Editing an antibody against a Morganellaceae helix-turn-helix protein

Let us begin with a phenylalanine, the only aromatic residue in a mostly helical patch of an HTH cro/C1-type domain-containing protein from Morganellaceae. That protein was our target, and the binder was an antibody Fv. Every structure and effect I describe came from computation, with nothing measured by experiment.

The target sequence: MQLSGIYGCSTKPEHVHRHAIPNVKLIRKNFGMKQSEFAEMVGVSIRLVQSWEQNQRIPSGVALKMLFLIEKNPNIVDTLRSI

The starting design: VH: DVQLQESGPSLVKPSQTLSLTCSVTGDSETIGVMSWIRKFPGNRLEYMGYVYYVNNTYYNPSLKSRISITRDTSKNQYYLDLNSVTTEDTATYYCANMFMDYWGQGTLVTVSA VL: DIVLTQSPATLSVTPGNSVSLSCRASQSISNLLHWYQQKSHESPRLLIKYASRLASGIPSRFSGSGSGTDFTLSINSVETEDFGMYFCQQPSSQPKTFGGGTKLEIK

The predicted pose of the binder on its target:
Amino acid sequence: MQLSGIYGCSTKPEHVHRHAIPNVKLIRKNFGMKQSEFAEMVGVSIRLVQSWEQNQRIPSGVALKMLFLIEKNPNIVDTLRSI
Amino acid sequence: DVQLQESGPSLVKPSQTLSLTCSVTGDSETIGVMSWIRKFPGNRLEYMGYVYYVNNTYYNPSLKSRISITRDTSKNQYYLDLNSVTTEDTATYYCANMFMDYWGQGTLVTVSA
Amino acid sequence: DIVLTQSPATLSVTPGNSVSLSCRASQSISNLLHWYQQKSHESPRLLIKYASRLASGIPSRFSGSGSGTDFTLSINSVETEDFGMYFCQQPSSQPKTFGGGTKLEIK
């Protein structure tokens, strides 16, 4: 099952963030990328991607927003890979 | 090594629904976004849309509400439905991954009375 | 929609000579332009991505250049296997669009 970050109107506003943790491994695999390629696209270290996928760290800050954008609008991946 | 294969009828009558299947074999886990593209007689290519996550689709406005792209992850299959076809929908139909570096071999669909 | 205009429509060349194919976008698309080859009865084959990056497995006689609205595909020393259709494609905005194609044929 693919996980998405936000489940929309099924939760109260103050609880939306509990369900908004992207499944990084699923997103990466949906684009057929190795961890190194995904790290380069997102602009983070491969070690950080590995830690997210092993549930050792939770994505936060700018990286979390980027992961939401990728999950919501896969078209930005073409642009991200161009940079 | 991923392989994509389109299947479905080669002949469809006007006003009917064109239904095609894209089957994924090999490393199917590396395909999570599937696009459909068609090539008209005369070599014009048209991007039709994609399906990504359940309820995350894009459809070319040129197809209006005639198009539906869906997927069945348990079967590694992706589907194209195009309603109310006319002879202008005669084309070779391709499925391709997000980056369009893997393409199926294409299937010619003729719309004729 | 972003319109991609390819020229010439047909280009005749003797094997061994070099050619350039043009693609012009109706608005700036930065470096977001891909080049495809399609031979008769085959699916499209990605040659160049992001204007200038050679795709995996593509011979180095193919190269791409350009940015913004004007893009060029160059084939140095055309080989007989290179004859066929060439399309540019933009992934910059939806709908993704293709150029009308250039047919490369033997002179």
């Amino acid at each position: 099952m693919q996980l998405s970050g936000i489940y929309g109107c099924s939760t109260k506003p103050e609880h939306v963030h509990r369900h908004a943790i992207p499944n990084v491994k699923l997103i990466r695999k949906n684009f057929g990328m190795k961890q190194s390629e995904f790290a380069e696209m997102v602009g983070v270290s491969i070690r950080l991607v590995q830690s997210w996928e092993q549930n050792q760290r939770i994505p936060s800050g700018v990286a979390l927003k980027m992961l939401f954008l990728i999950e919501k609008n896969p078209n930005i991946v073409d642009t991200l890979r161009s940079i | 090594d991923v392989q994509l294969q389109e299947s479905g009828p080669s002949l469809v009558k006007p006003s009917q629904t064109l239904s095609l299947t894209c089957s994924v074999t090999g490393d199917s886990e590396t395909i999570g976004v599937m696009s459909w593209i068609r090539k008209f007689p005369g070599n014009r290519l048209e991007y039709m849309g994609y399906v990504y996550y359940v309820n995350n689709t894009y459809y070319n406005p040129s197809l209006k509400s005639r198009i539906s792209i869906t997927r069945d992850t348990s079967k590694n299959q992706y589907y194209l439905d195009l309603n109310s076809v006319t002879t202008e929908d005669t084309a070779t139909y391709y499925c391709a991954n997000m980056f369009m570096d893997y393409w199926g071999q294409g299937t010619l669909v003729t719309v004729s009375a | 929609d972003i319109v991609l205009t390819q020229s010439p429509a047909t280009l005749s060349v003797t094997p061994g000579n070099s050619v350039s194919l043009s693609c012009r976008a109706s608005q700036s698309i930065s470096n977001l332009l891909h080049w495809y080859q399609q031979k008769s009865h085959e699916s499209p084959r990605l040659l160049i991505k992001y204007a200038s990056r050679l795709a995996s497995g593509i011979p180095s006689r193919f190269s791409g250049s350009g940015s913004g609205t004007d893009f060029t595909l160059s084939i140095n020393s055309v080989e007989t296997e290179d004859f066929g259709m060439y399309f540019c494609q933009q992934p910059s905005s939806q709908p993704k669009t293709f150029g009308g194609g250039t047919k490369l044929e033997i002179k």

Numbering runs sequentially along each chain rather than by an antibody scheme, which makes our phenylalanine target F31. At the start, heavy Y52, M98 and F99 gathered around it, while the light chain met target N75, D78, R81 and S82. Each new design was made from, and compared with, the best so far, which I will call the parent.

The first design combined heavy Y50N and V54H. The tyrosine had rested against target P74 and hydrogen-bonded to target N75, while the valine had no lasting contact. Predicted binding was reduced. The histidine reached target L26, but the asparagine held nothing and the pose shifted, perhaps because the shorter side chain could not span the gap.

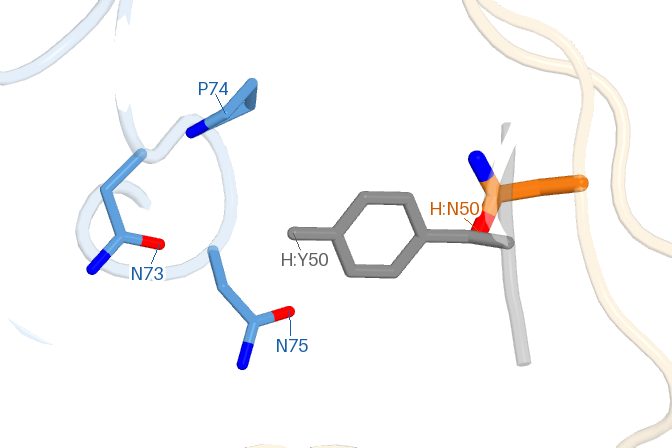
Heavy Y50N, with the old side chain in gray, the new one in orange, and target N73, P74 and N75 in blue. The close-ups each come from a single predicted structure, whose polar contacts are dashed; the discussion ignores those that don't recur across predictions.

Next came heavy G32E with light Y50S. The glycine had shared a backbone hydrogen bond with target N30, and the tyrosine had touched target D78, R81 and S82. The pair was predicted to be severely damaging. No reliable pose emerged, so crowding by the glutamate and loss of the ring remained only guesses at the cause.

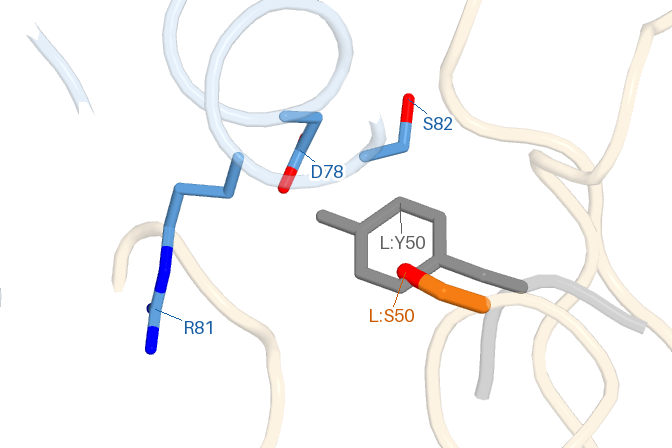
Light Y50S beside target D78, R81 and S82.

The third design carried heavy T30Q and light P91Y, whose original residues lay against target G32 and D78, respectively. Predicted binding fell. Both replacements kept those partners, but neighboring light-chain residues lost hydrogen bonds to the backbone of target D78 and S82. The bulky tyrosine may have nudged them aside.

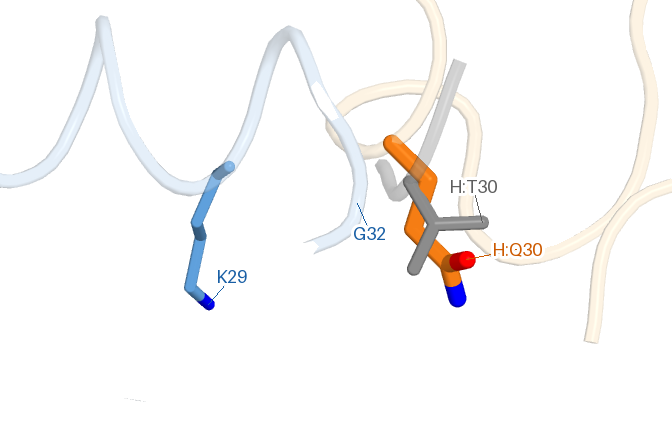
Heavy T30Q near target K29 and G32.

Now consider heavy I31V and M98F. The isoleucine had only grazed target K29 and N30, whereas the methionine sat against target F31 and P74. This was predicted to be advantageous, and both edits were carried forward. The new residues kept the same partners, while heavy F99 and light L32 gained contact with target D78. A rigid ring plausibly filled the nonpolar patch better, although the valine may have contributed.

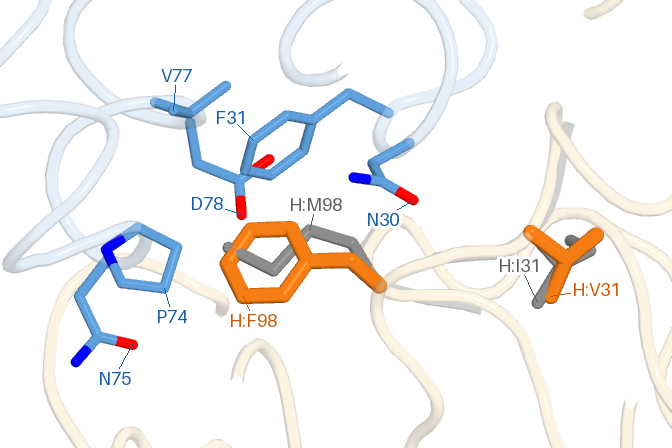
Heavy M98F and I31V among target N30, F31, P74 and D78.

Heavy Y50T was then tried with light R53D. The tyrosine had contacted target P74 and N75, and the arginine had hydrogen-bonded to the backbone of target R81 and S82. Predicted binding was reduced. Neither replacement held a steady contact, probably because both were short and aspartate could not donate hydrogen bonds to backbone carbonyls.

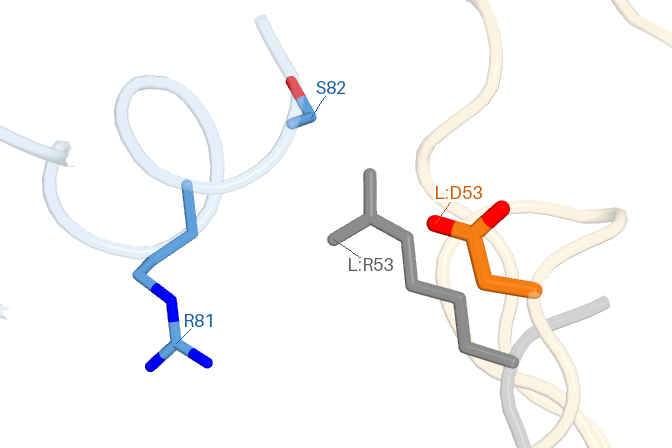
Light R53D beside target R81 and S82.

Another design paired heavy Y50F with F98M. The tyrosine had hydrogen-bonded to target N75, and heavy F98 had covered target F31 and P74. The combination was predicted to be damaging. Both positions kept their packing partners, but the hydrogen bond went with the hydroxyl. That loss, the return to flexible methionine, or both could have been responsible.

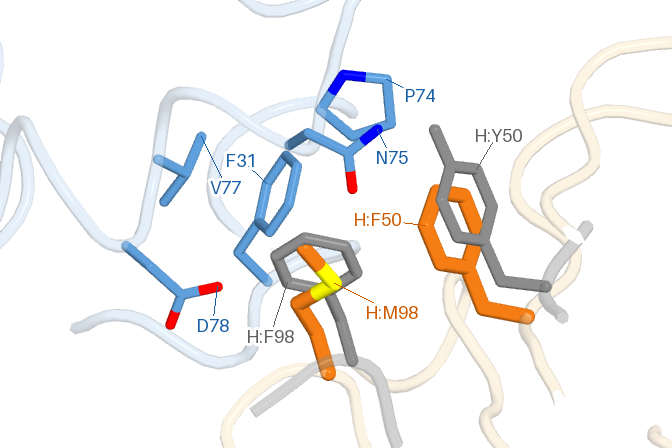
Heavy F98M and Y50F around target F31, P74 and N75.

Then came heavy Y52Q and light H34Y. The heavy-chain tyrosine had spread across target N30, F31, E71 and P74, while the histidine had just brushed target D78. Predicted binding declined. The glutamine hydrogen-bonded to target N30 and the new tyrosine to target D78, but these gains apparently did not repay the lost packing on target F31 and the hydrogen bonds lost nearby.

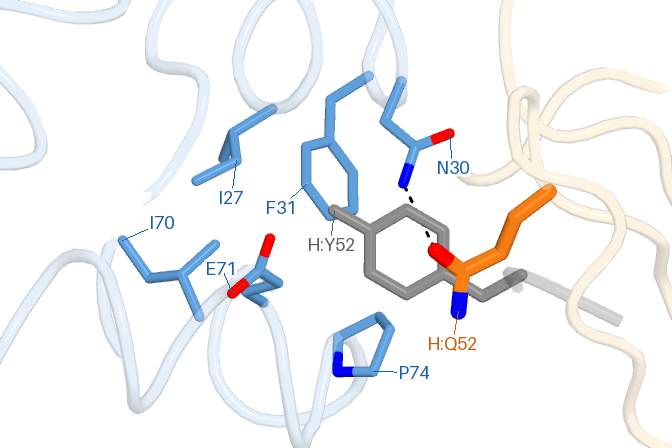
Heavy Y52Q among target N30, F31, E71 and P74.

The same broadly contacting tyrosine changed in heavy Y52E, this time alongside heavy V33I, where the valine had touched target F31. Predicted binding was greatly improved, and this became the parent. The isoleucine lay against target N30, F31 and P74 and took over the backbone hydrogen bond from heavy G32, while the glutamate also bonded to target N30. My reading is that isoleucine supplied packing that the departed ring had provided, though neither edit was tested alone. Heavy Y50 lost its bond to target N75, so that bond seemed dispensable here.

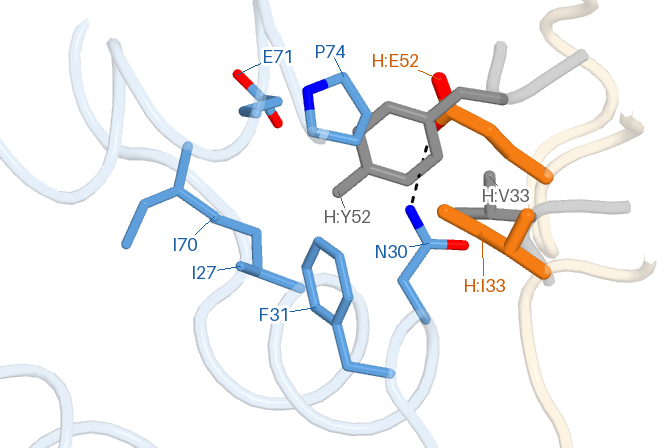
Heavy Y52E and V33I among target N30, F31, E71 and P74.

The following design introduced heavy Y53L and N56R. The tyrosine had touched target L26 and made a backbone hydrogen bond to target N30, and the asparagine by then had no stable partner. The edits were predicted to be advantageous, and both were kept. Leucine preserved those contacts and added packing on target K29 and N30, while arginine bonded to the backbone of target E71. A snugger fit and a longer reach may each have helped.

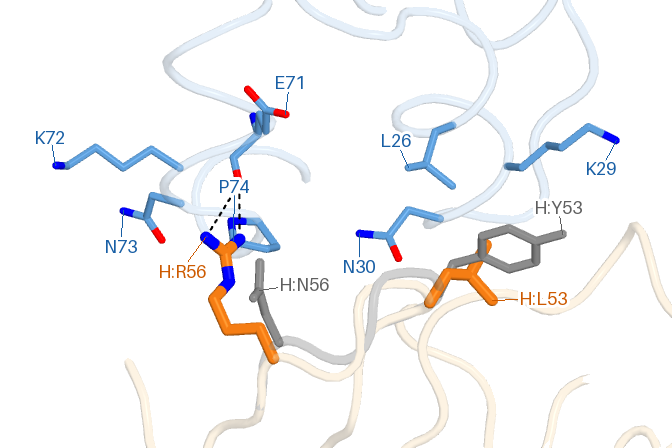
Heavy Y53L and N56R with target L26, K29, N30 and E71.

Heavy L53Y and F98K replaced that leucine, on target L26, K29 and N30, and the ring on target F31 and P74. Predicted binding was reduced. The tyrosine missed target K29, and the lysine formed a salt bridge with target D78 but left target P74. The new charge pair seemingly did not make up for the lost packing.

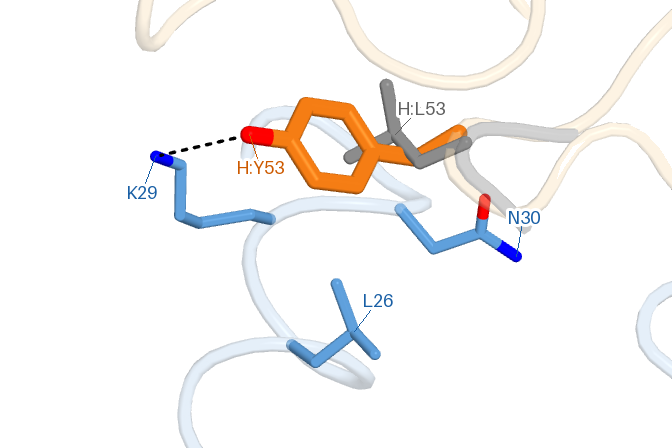
Heavy L53Y beside target L26, K29 and N30.

Next were heavy I33H and F99I. The isoleucine had contacted target N30, F31 and P74, and the phenylalanine target F31, M33, V77, D78 and R81. Predicted binding dropped sharply. Histidine retained only the backbone bond, and heavy I99 reached only target R81, suggesting that much of the hydrophobic center had come apart.

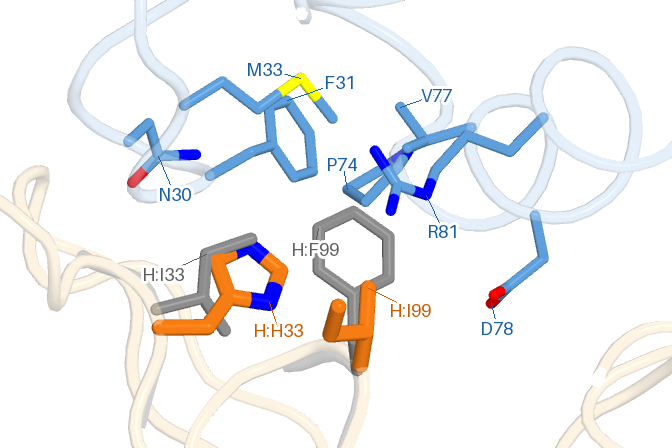
Heavy F99I and I33H with target N30, F31, M33, V77 and R81.

Heavy I33K changed that isoleucine beside target F31 again, now with light Y50Q, where the tyrosine had spanned target D78, R81 and S82. This was predicted to be highly damaging. Lysine kept the isoleucine's contacts, but glutamine held only target S82, and several nearby hydrogen bonds disappeared. A charge against a nonpolar surface and the missing ring were both plausible causes.

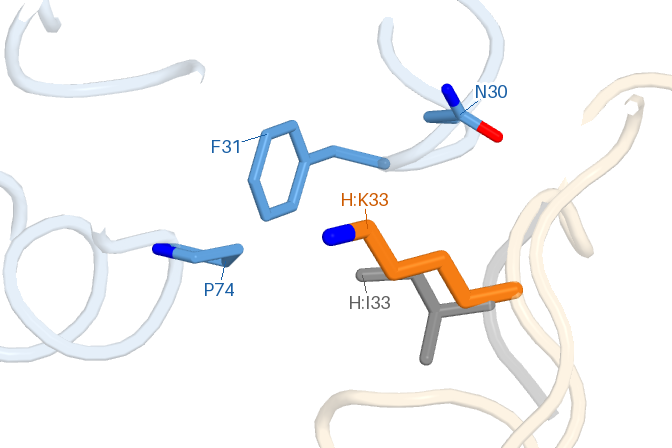
Heavy I33K beside target N30, F31 and P74.

In heavy I33E with F98W, both original residues had rested on target F31 and P74. Predicted binding was greatly reduced. Without a trustworthy pose there were no contacts to explain it, though the patch may have accommodated charge or extra bulk poorly.

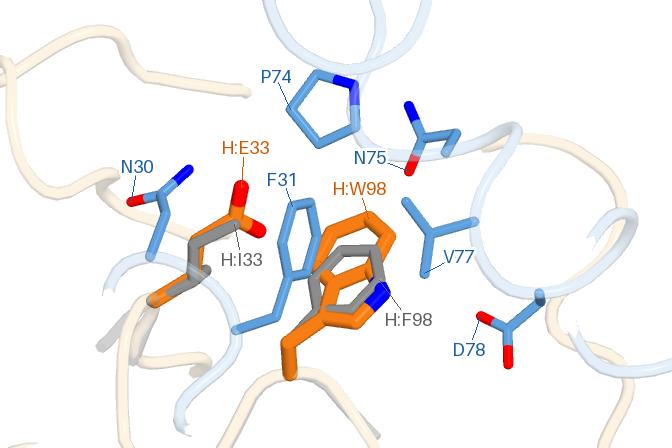
Heavy F98W and I33E laid onto the parent's pose, near target N30, F31, P74 and D78.

Heavy E52Y and R56N restored two starting residues, replacing partners of target N30 and the backbone of target E71. The pair was predicted to be very damaging. Tyrosine touched target N30, E71 and P74 without the glutamate's hydrogen bond, and asparagine bonded to the backbone of target K72. Heavy I33 and L53 both lost packing, so the ring may have competed with its new neighbors.

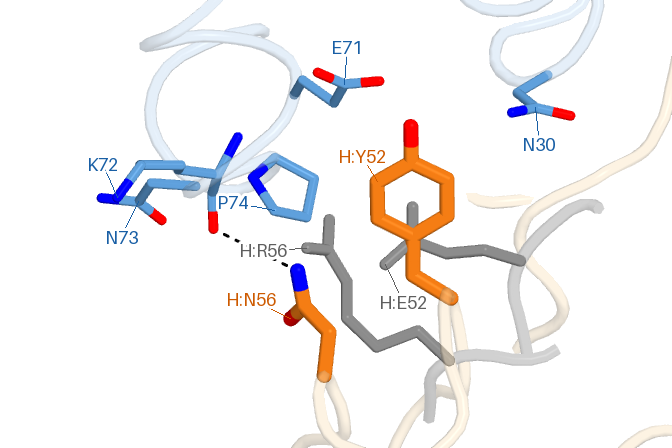
Heavy E52Y and R56N with target N30, E71, K72 and P74.

Heavy T30S and R56K changed a threonine that skimmed target F31 and G32 and the arginine bonded to target E71. They were predicted to be tolerated, and with predicted binding essentially unchanged, the parent stayed. Serine remained peripheral, and lysine reached the backbone of target E71 and K72, apparently doing the arginine's job.

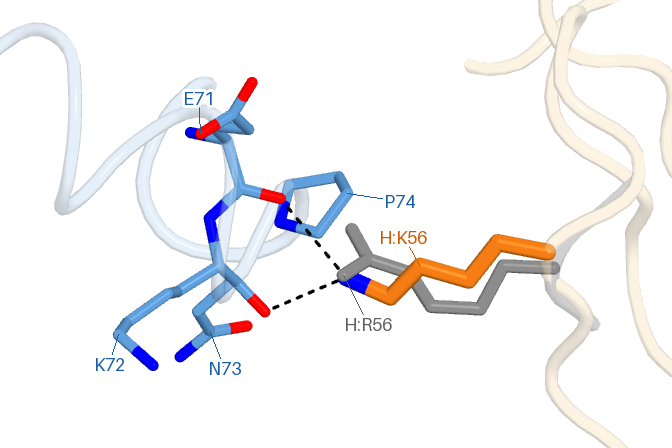
Heavy R56K near target E71, K72, N73 and P74.

The best design overall was therefore the ninth, carrying heavy I31V, V33I, Y52E, Y53L, N56R and M98F with the light chain unchanged. Its interface was modelled with confidence, and its predicted binding was greatly improved over the start.

The final design: VH: DVQLQESGPSLVKPSQTLSLTCSVTGDSETVGIMSWIRKFPGNRLEYMGYVELVNRTYYNPSLKSRISITRDTSKNQYYLDLNSVTTEDTATYYCANFFMDYWGQGTLVTVSA VL: DIVLTQSPATLSVTPGNSVSLSCRASQSISNLLHWYQQKSHESPRLLIKYASRLASGIPSRFSGSGSGTDFTLSINSVETEDFGMYFCQQPSSQPKTFGGGTKLEIK

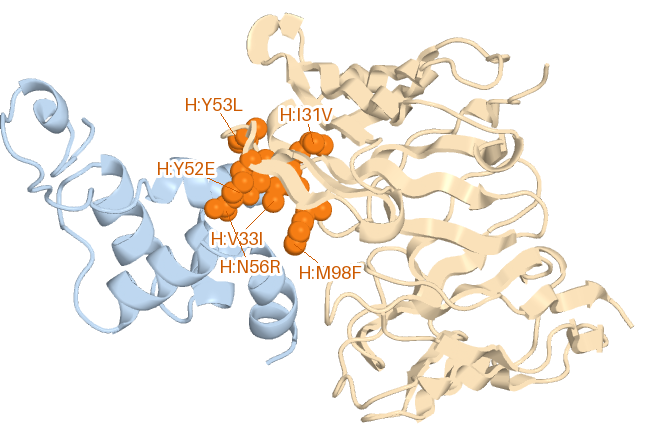
The whole final complex, with the target in pale blue, the binder in pale orange, and side chains that differ from the start as orange spheres.

So what did this target want? The predictions favored nonpolar cover around target F31, from isoleucine at heavy 33 and phenylalanines at heavy 98 and 99. Around target N30 they favored glutamate at heavy 52, in company with that isoleucine, and leucine at heavy 53. A long hydrogen-bond donor, arginine or lysine, suited heavy 56. They also favored keeping heavy Y50, as well as light Y50 and R53 along target D78, R81 and S82. Because edits always came in pairs, these preferences were inferences. With that caution, the predictions argued against charge at heavy 33 or 98, against shrinking heavy F99 or either Y50, and against trading central packing for an extra polar contact.